Biochemist: What surface does this 81-residue minibinder cover on its target, a DinB family protein from the Bacteroidota/Chlorobiota group?

Target: MAEITDVSKKHLAYGDLENELAITRRLLERVPEDKFDWKPHEKSFSLGTLAFHIANLLFWQKMSLTESDFDLASSPPPEKGGNLPGKEDLLAIFDKNVDEVRAVLASTDEDVLAEPWTLRHGENALFTSPKADVLRRFGISHMIHHRGQLSLYLRLLDVPVPNIYGPTADER

Starting binder: SKELKEVDIYVKREGGKLKLTIEFEFEDDDGEETTDPTTYIYENDDDDTVYDAADFIMFILAAVSDVPVSVYFDGKEEVDV

A model of the two together, with the target as the first chain:
């Protein structure tokens, strides 16, 4: 068993992943399908757009783990295979993306996580970072950020908000 | 090498299709500015397609968060992302 001071690169990059996925799924389960078009403000994304973006975050991370770059100038948007139908499809998309990222991570050596990934436009690099950082910042932290927005949307719609990092007014 | 300075994203319904245009503004070491557009055409404009485009836009925005980005839907002003 590793000592408390011997922290692996994998643990730092995604050691919290399973806990954060469980919390995120609890929130997605509460999304009211009949309110997908609802917005808290004219300058805000709709509930449906936000929820499906959360469900798809790990699809993008699967791609960043398995590829070295994505060229916006020459590549079509990656096919995600999802429609925006109902709430059960929302959860199915999330679960599918989770299973796929789990499989990729299980086969990903620690050395691969240190390799660079680049978002580029032709010959111009827009962003380059280690794959671990991409997964950490734009996968997991980004999911948590949008999940925070989602919990507020649920509150504004009078939908009970589940436990997140502790009790809410609706769940002790 | 070139430095990214600004991104402008336009989403527009046209003729039953959804057009996503991304304009990247770069500045080189000599201070010369260029704008390099890329356009994606989705073959329909239904709600599923709009959500796919929005998800793709939000993915791009996360990756380029250190520069000004503006997003326009059907000529409307910038929205929060």
């Amino acid at each position: 068993m590793a000592e408390i001071t011997d922290v692996s690169k994998k643990h730092l990059a995604y050691g919290d992943l399973e806990n954060e996925l469980a919390i995120t799924r609890r929130l997605l389960e509460r999304v009211p399908e009949d309110k997908f078009d609802w917005k808290p403000h004219e300058k805000s994304f709709s509930l449906g757009t936000l929820a499906f973006h959360i469900a798809n975050l790990l699809f993008w991370q699967k791609m960043s783990l398995t590829e070295s770059d994505f060229d916006l100038a020459s590549s079509p948007p990656p096919e995600k295979g999802g429609n925006l139908p109902g709430k059960e499809d929302l959860l199915a998309i999330f679960d599918k993306n989770v299973d796929e990222v789990r499989a990729v991570l299980a086969s990903t050596d620690e050395d691969v996580l240190a390799e660079p990934w680049t978002l580029r436009h032709g010959e111009n690099a827009l962003f380059t970072s280690p794959k671990a950082d991409v997964l950490r910042r734009f996968g997991i932290s980004h999911m948590i950020h949008h999940r925070g927005q989602l919990s507020l949307y649920l509150r504004l719609l009078d939908v009970p908000v589940p436990n997140i990092y502790g009790p809410t007014a609706d769940e002790r | 090498s070139k430095e990214l300075k600004e991104v402008d994203i336009y989403v527009k319904r046209e003729g039953g299709k959804l057009k996503l245009t991304i304009e990247f503004e770069f500045e080189d070491d000599d201070g010369e500015e260029t704008t390099d557009p890329t356009t994606y055409i989705y073959e329909n404009d239904d709600d599923d397609t709009v959500y796919d485009a929005a998800d793709f836009i939000m993915f791009i925005l996360a990756a380029v968060s250190d520069v000004p980005v503006s997003v326009y839907f059907d000529g409307k002003e910038e929205v929060d992302v």

Structural biologist: A largely hydrophobic patch, with histidines among its aromatic residues. The binder's helix lies against target His53, Trp60 and Phe138, while its strands meet Leu72, Pro77, His121 and Leu126. The structures here are models, so every effect on binding is a prediction.

Biochemist: Each variant builds on the best design so far, the parent sequence. Up, down or flat: how does replacing binder residues with Asp55Ser and Ala63Val affect binding?

Structural biologist: Down, by prediction. Asp55 hydrogen-bonds to target His53 and Trp60 and forms a salt bridge with Lys80, while Ala63 touches target Leu119. Serine lacks aspartate's charge, but the variant has no reliable placement, and neither replacement can be singled out.

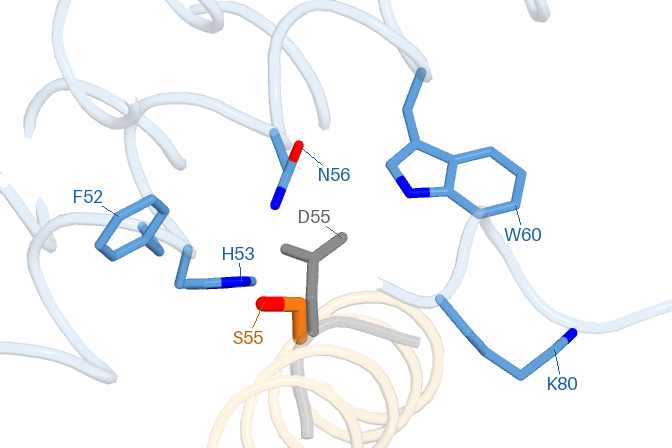
Asp55Ser near target His53, Trp60 and Lys80, with the old side chain gray, the new one orange and target residues blue. In every panel, a dashed line is a polar contact in that particular model; some don't hold up in repeat predictions, and the text doesn't count them.

Biochemist: Which way do Asp52Arg and Phe56Tyr push affinity?

Structural biologist: Down, in the model. Asp52 grazes target Lys80, and Phe56 nestles among target Trp60, Phe70, Leu72 and Pro77. Arginine might repel the lysine, but the docking is too uncertain to tell.

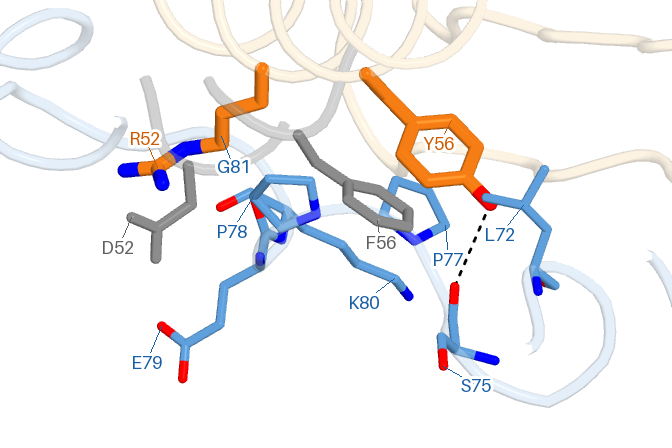
Phe56Tyr and Asp52Arg beside target Leu72, Pro77 and Lys80.

Biochemist: Is Asp55Phe with Asp80Tyr a downgrade, an upgrade or a lateral move?

Structural biologist: A predicted downgrade, with no dependable binding mode. Phenylalanine cannot reproduce Asp55's polar bonds. Binder Asp80 bonds to target Lys43 through the backbone, so its side chain's role is less clear.

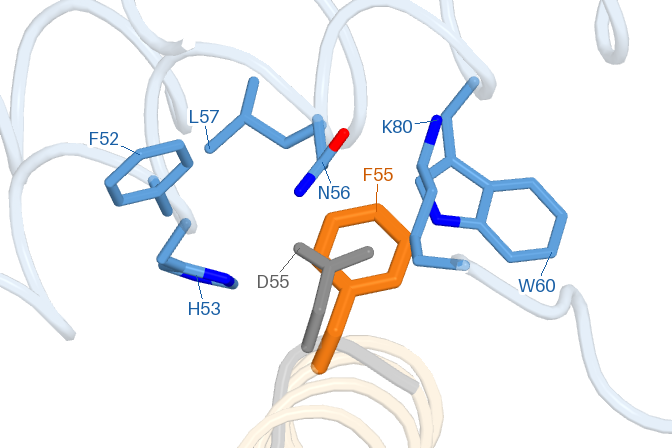
Asp55Phe near target His53, Trp60 and Lys80.

Biochemist: Estimate whether Glu78Arg improves, impairs or maintains binding.

Structural biologist: It likely maintains it. Glu78, in a binder loop, only brushes target Lys43, and arginine finds no lasting partner, so charge seems unimportant here. The parent stays.

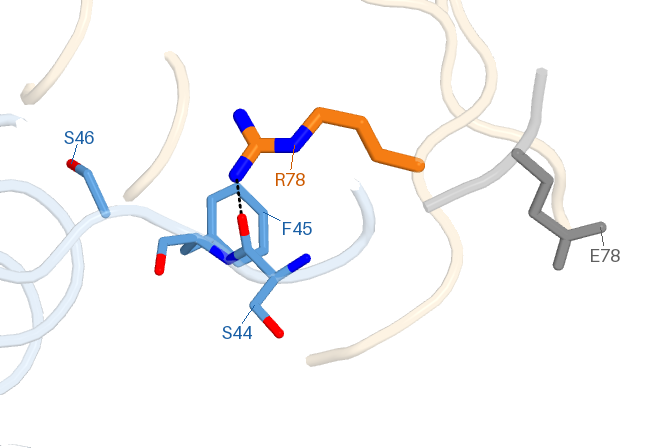
Glu78Arg near target Ser44, Phe45 and Ser46.

Biochemist: Up, down or flat for Leu4Met with Phe56Met?

Structural biologist: Down, as computed. Leu4, on the binder's first strand, rests against target Leu126. Flexible methionine may fill Phe56's pocket less well than a ring, though the variant's position is uncertain and either replacement could be responsible.

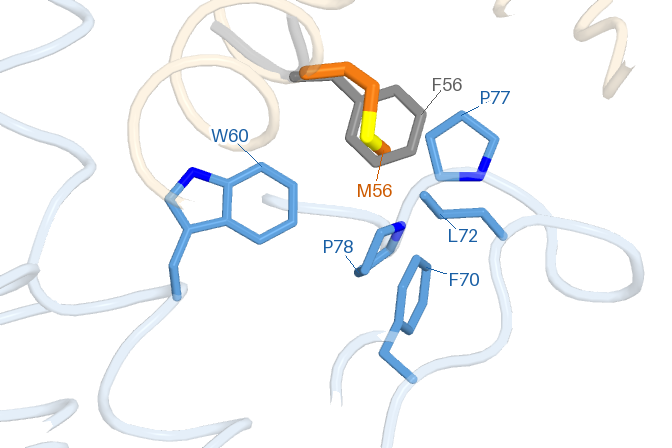
Phe56Met, laid onto the earlier design's pose, among target Trp60, Phe70, Leu72 and Pro77.

Biochemist: What is your opinion of Leu4Ile with Tyr42Ser?

Structural biologist: Predicted affinity drops sharply, and no convincing complex emerges. Isoleucine reshapes the side chain facing target Leu126, and serine removes the strand's ring that lies against target Pro77. Both could matter.

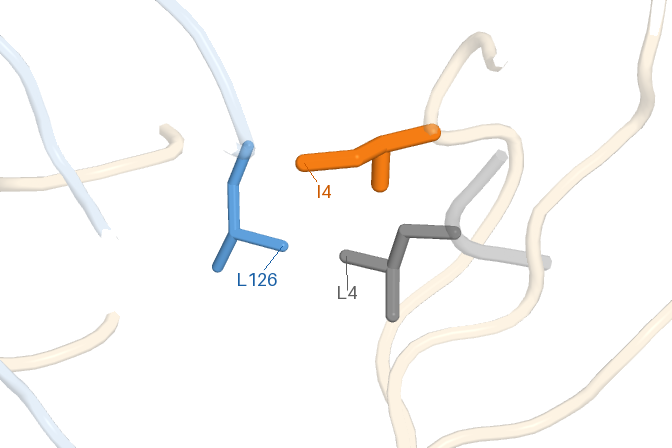
Leu4Ile beside target Leu126.

Biochemist: How should we grade Asp55Asn with Phe59Leu against the parent?

Structural biologist: As a predicted downgrade. Asparagine gives up the charge that pairs with target Lys80, and leucine shrinks a helix residue touching target Trp60 and Trp117. Without a trustworthy placement, these remain possible explanations.

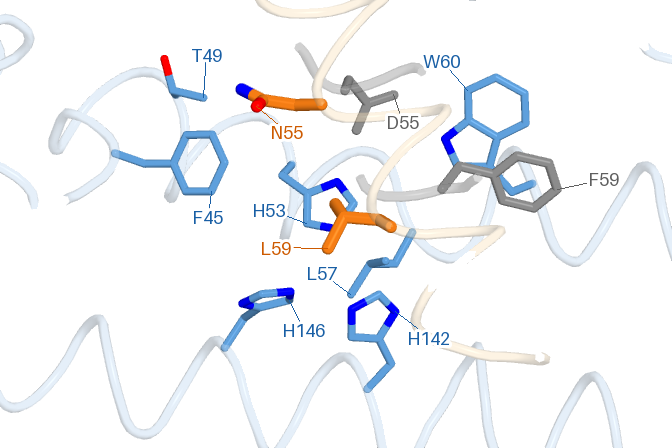
Phe59Leu and Asp55Asn, laid onto the earlier design's pose, near target His53 and Trp60.

Biochemist: What is your estimate for Ala63Val alone?

Structural biologist: It likely improves binding. Alanine reaches only target Leu119, whereas valine also meets Phe127 and Phe138, apparently filling spare hydrophobic space. Binder Phe59 gains target Met63, although binder Ala62 loses Phe138. This becomes the parent, and it casts suspicion on Asp55Ser in the earlier pairing.

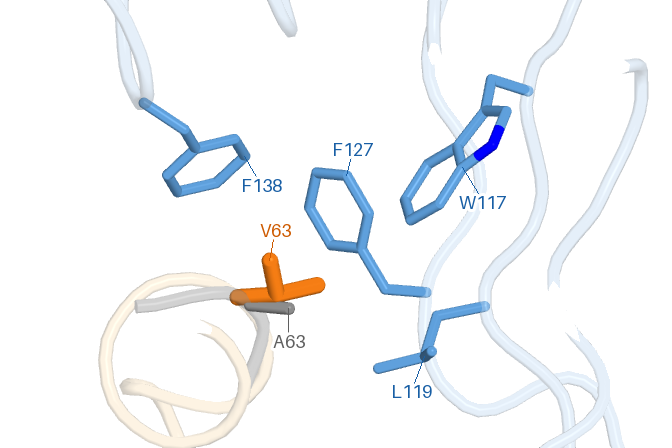
Ala63Val among target Leu119, Phe127 and Phe138.

Biochemist: Up, down or flat for Phe56Tyr with Glu78Met?

Structural biologist: Up, by prediction, and both carry forward. Tyrosine keeps phenylalanine's partners and adds target Pro78. Methionine settles against target Phe45, where glutamate only skimmed Lys39 and Glu42. The added packing may outweigh binder Tyr40's lost hydrogen bonds to the target backbone, but I cannot divide the credit.

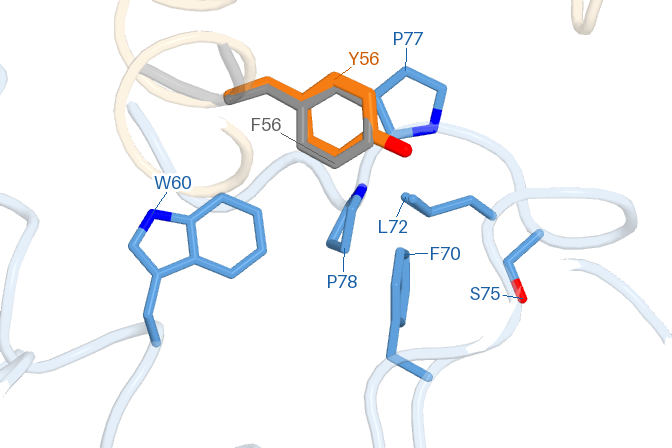
Phe56Tyr among target Trp60, Phe70, Leu72, Pro77 and Pro78.

Biochemist: Which way does Val63Ala push affinity?

Structural biologist: Down, in the model. Alanine scarcely reaches target Leu119, Phe127 and Phe138, all of which valine contacts. That supports the idea that this hollow needs the extra bulk.

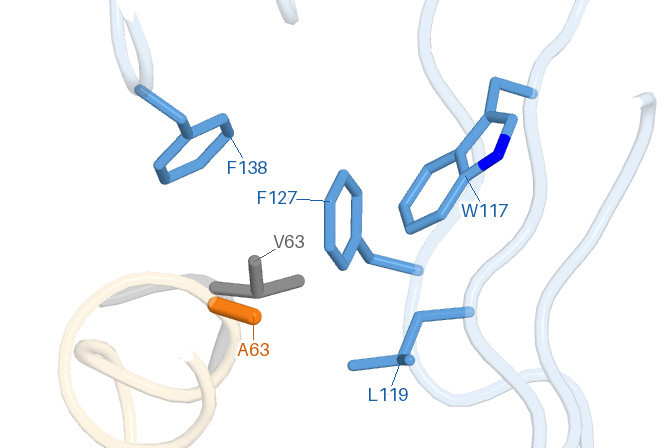
Val63Ala facing target Leu119, Phe127 and Phe138.

Biochemist: Is Met58Gln with Ala62Pro an upgrade, a downgrade or neither?

Structural biologist: A computed downgrade. Met58 lies against target Phe45 and His53; glutamine keeps Phe45 and hydrogen-bonds to His53 and His146. Position 62 trades target His142 for Phe138, and the binder shifts. Proline may strain the helix, or the new bonds may not repay burying a polar group.

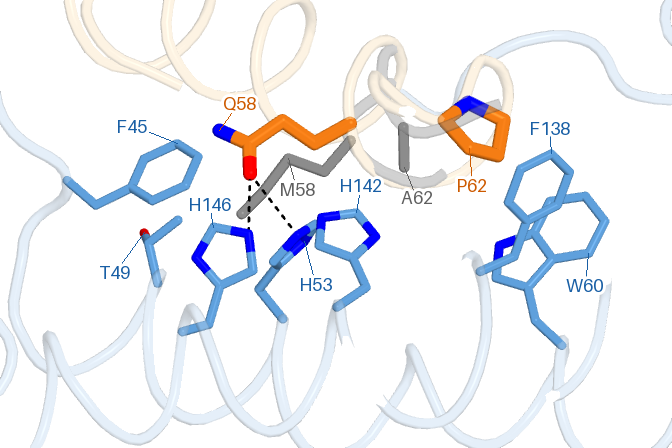
Met58Gln and Ala62Pro near target Phe45, His53, Phe138 and His146.

Biochemist: Does Tyr56Trp improve, impair or maintain binding?

Structural biologist: It likely impairs it severely. Tryptophan touches the same target residues as tyrosine, but binder Tyr42, Tyr51 and Asp55 lose target Pro77, Phe52 and Asn56, respectively. Binder Tyr40 regains a hydrogen bond, yet the larger ring seems to unsettle the surrounding fit.

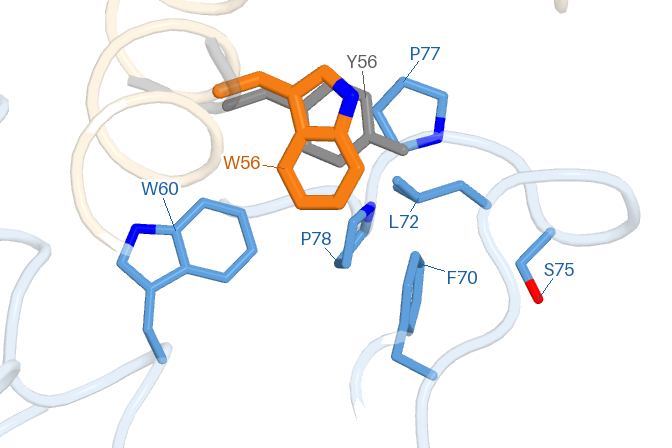
Tyr56Trp among target Trp60, Phe70, Leu72 and Pro77.

Biochemist: Up, down or flat for Asp80Glu?

Structural biologist: Flat, as predicted, so the parent stays. Both acids sit loosely by target Lys43, Ser44 and Phe45, and glutamate's extra length adds only a glancing touch of Gln149.

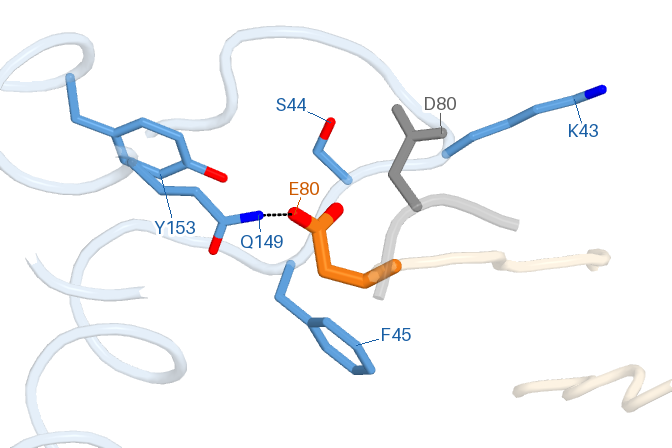
Asp80Glu near target Lys43, Ser44, Phe45 and Gln149.

Biochemist: Your view on Phe59Val with Ala62His?

Structural biologist: Expected affinity falls steeply. Phe59 spans target Trp60, Met63 and Trp117, and Ala62 sits against target His142. Valine could leave a cavity and histidine could crowd its neighbor, but no credible arrangement emerges to show either.

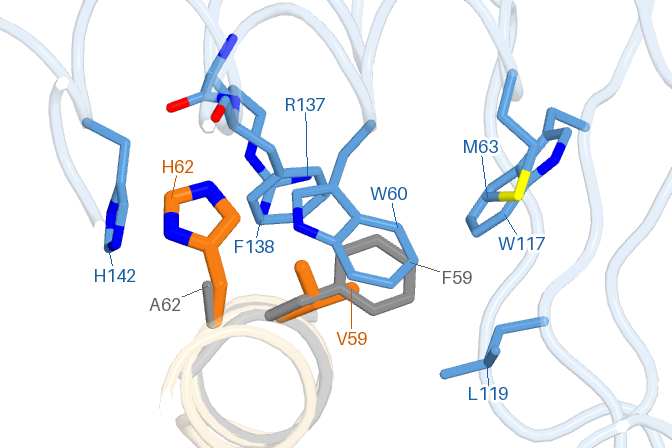
Phe59Val and Ala62His, laid onto the earlier design's pose, near target Trp60, Trp117 and His142.

Biochemist: Where does Leu20Phe with Tyr51Phe stand against the parent?

Structural biologist: It is a large predicted downgrade. At helix position 51, phenylalanine keeps target Phe52 and gains Asn56 but loses Gly48, Thr49 and Leu84, suggesting the hydroxyl helps seat the ring. Leu20 only grazes target Pro77 and its replacement makes no stable contact, though it might disturb the binder's own fold.

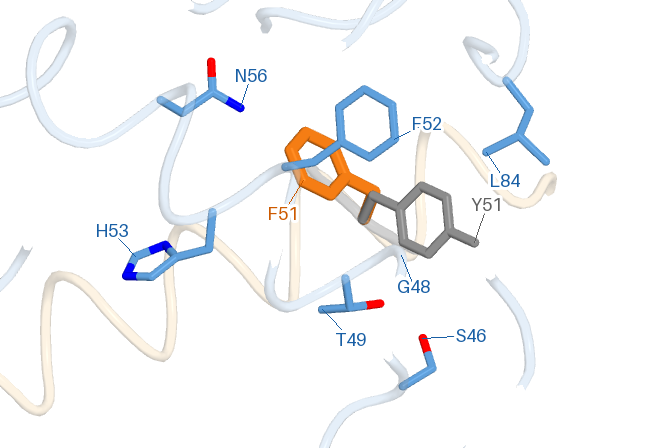
Tyr51Phe near target Gly48, Thr49, Phe52 and Leu84.

Biochemist: What would you estimate for Ile22Met with Pro37Glu?

Structural biologist: They likely improve binding, and both join the parent. Neither original strand residue holds a target contact; methionine now brushes target Leu72, and glutamate His121. Such faint contacts do not explain the gain, though removing proline might regularize the strand.

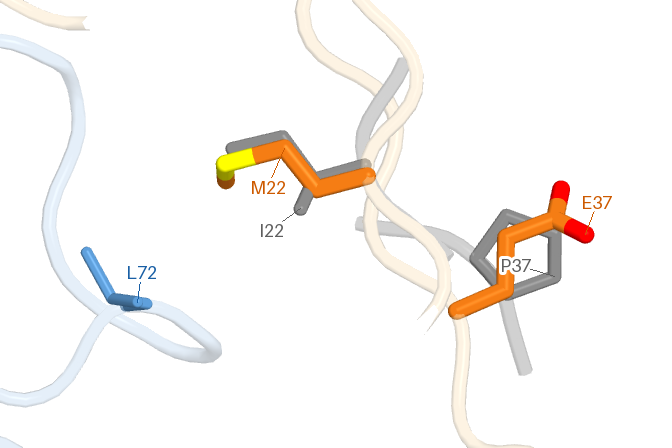
Ile22Met and Pro37Glu, with target Leu72.

Biochemist: Up, down or flat for Asp55Ser alone?

Structural biologist: Down, by prediction. Serine still hydrogen-bonds to target His53 but loses the Trp60 bond, the Lys80 salt bridge and contact with Asn56. Aspartate's reach and charge both appear useful.

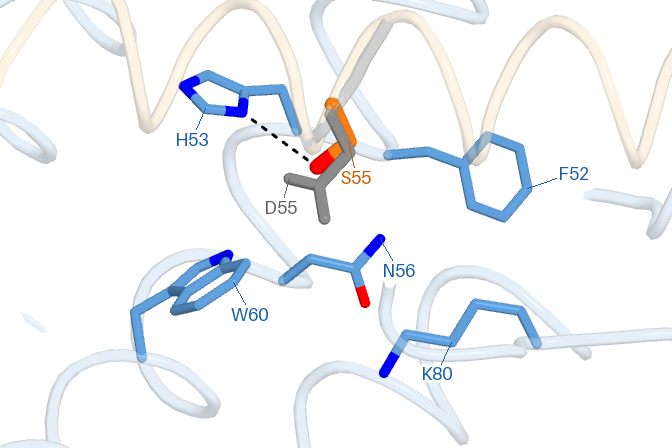
Asp55Ser near target His53, Asn56, Trp60 and Lys80.

Biochemist: Which way do Asp52Arg and Asp55Ser together push affinity?

Structural biologist: Far down, in the model. Where Asp52 only grazes target Lys80, arginine lies along target Glu79, Lys80 and Gly81 and hydrogen-bonds to that loop's backbone. Serine again loses Trp60 and Lys80. This fares worse than serine alone, so arginine seems costly despite its contacts, perhaps by adding positive charge beside the lysine.

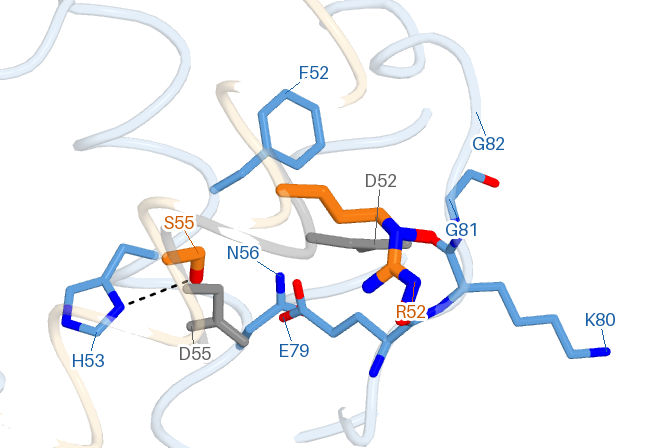
Asp55Ser and Asp52Arg near target His53, Glu79, Lys80 and Gly81.

Biochemist: Which design is best overall?

Structural biologist: The one carrying Ile22Met, Pro37Glu, Phe56Tyr, Ala63Val and Glu78Met. It is predicted to bind far better than the start, with a confidently modeled interface.

Final binder: SKELKEVDIYVKREGGKLKLTMEFEFEDDDGEETTDETTYIYENDDDDTVYDAADYIMFILAVVSDVPVSVYFDGKEMVDV

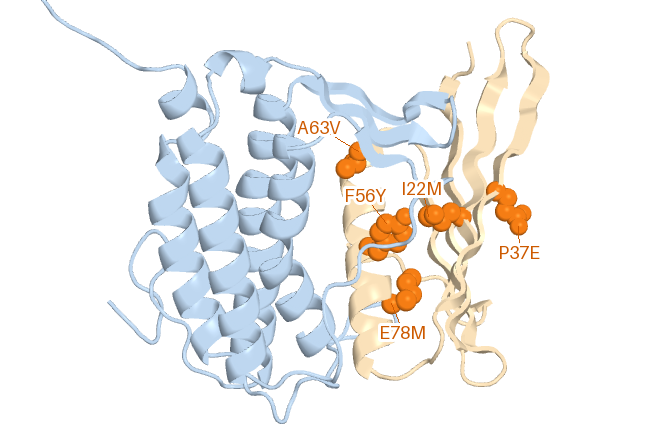
The whole final complex, with the target pale blue, the binder pale orange and side chains that differ from the start as orange spheres.

Biochemist: So what does this target want from a binder?

Structural biologist: The predictions favor a closely fitted hydrophobic helix around a charged anchor. The clearest preferences are binder Asp55 for target His53, Trp60 and Lys80, valine over alanine at binder position 63, and a ring smaller than tryptophan at 56.

Evidence from paired replacements is weaker, but favors keeping binder Tyr51, Met58, Phe59 and a small Ala62 in the helix, Leu4 and Tyr42 on the strands, and Met78 against target Phe45. Binder Phe24, Phe26 and Tyr40 add packing that no variant tests, while swapping acids at 80 matters little.

The models advise against removing Asp55's charge, placing arginine at binder position 52, or shrinking the side chains that fill the hydrophobic pockets. They also warn against chasing extra hydrogen bonds at the expense of the surrounding fit.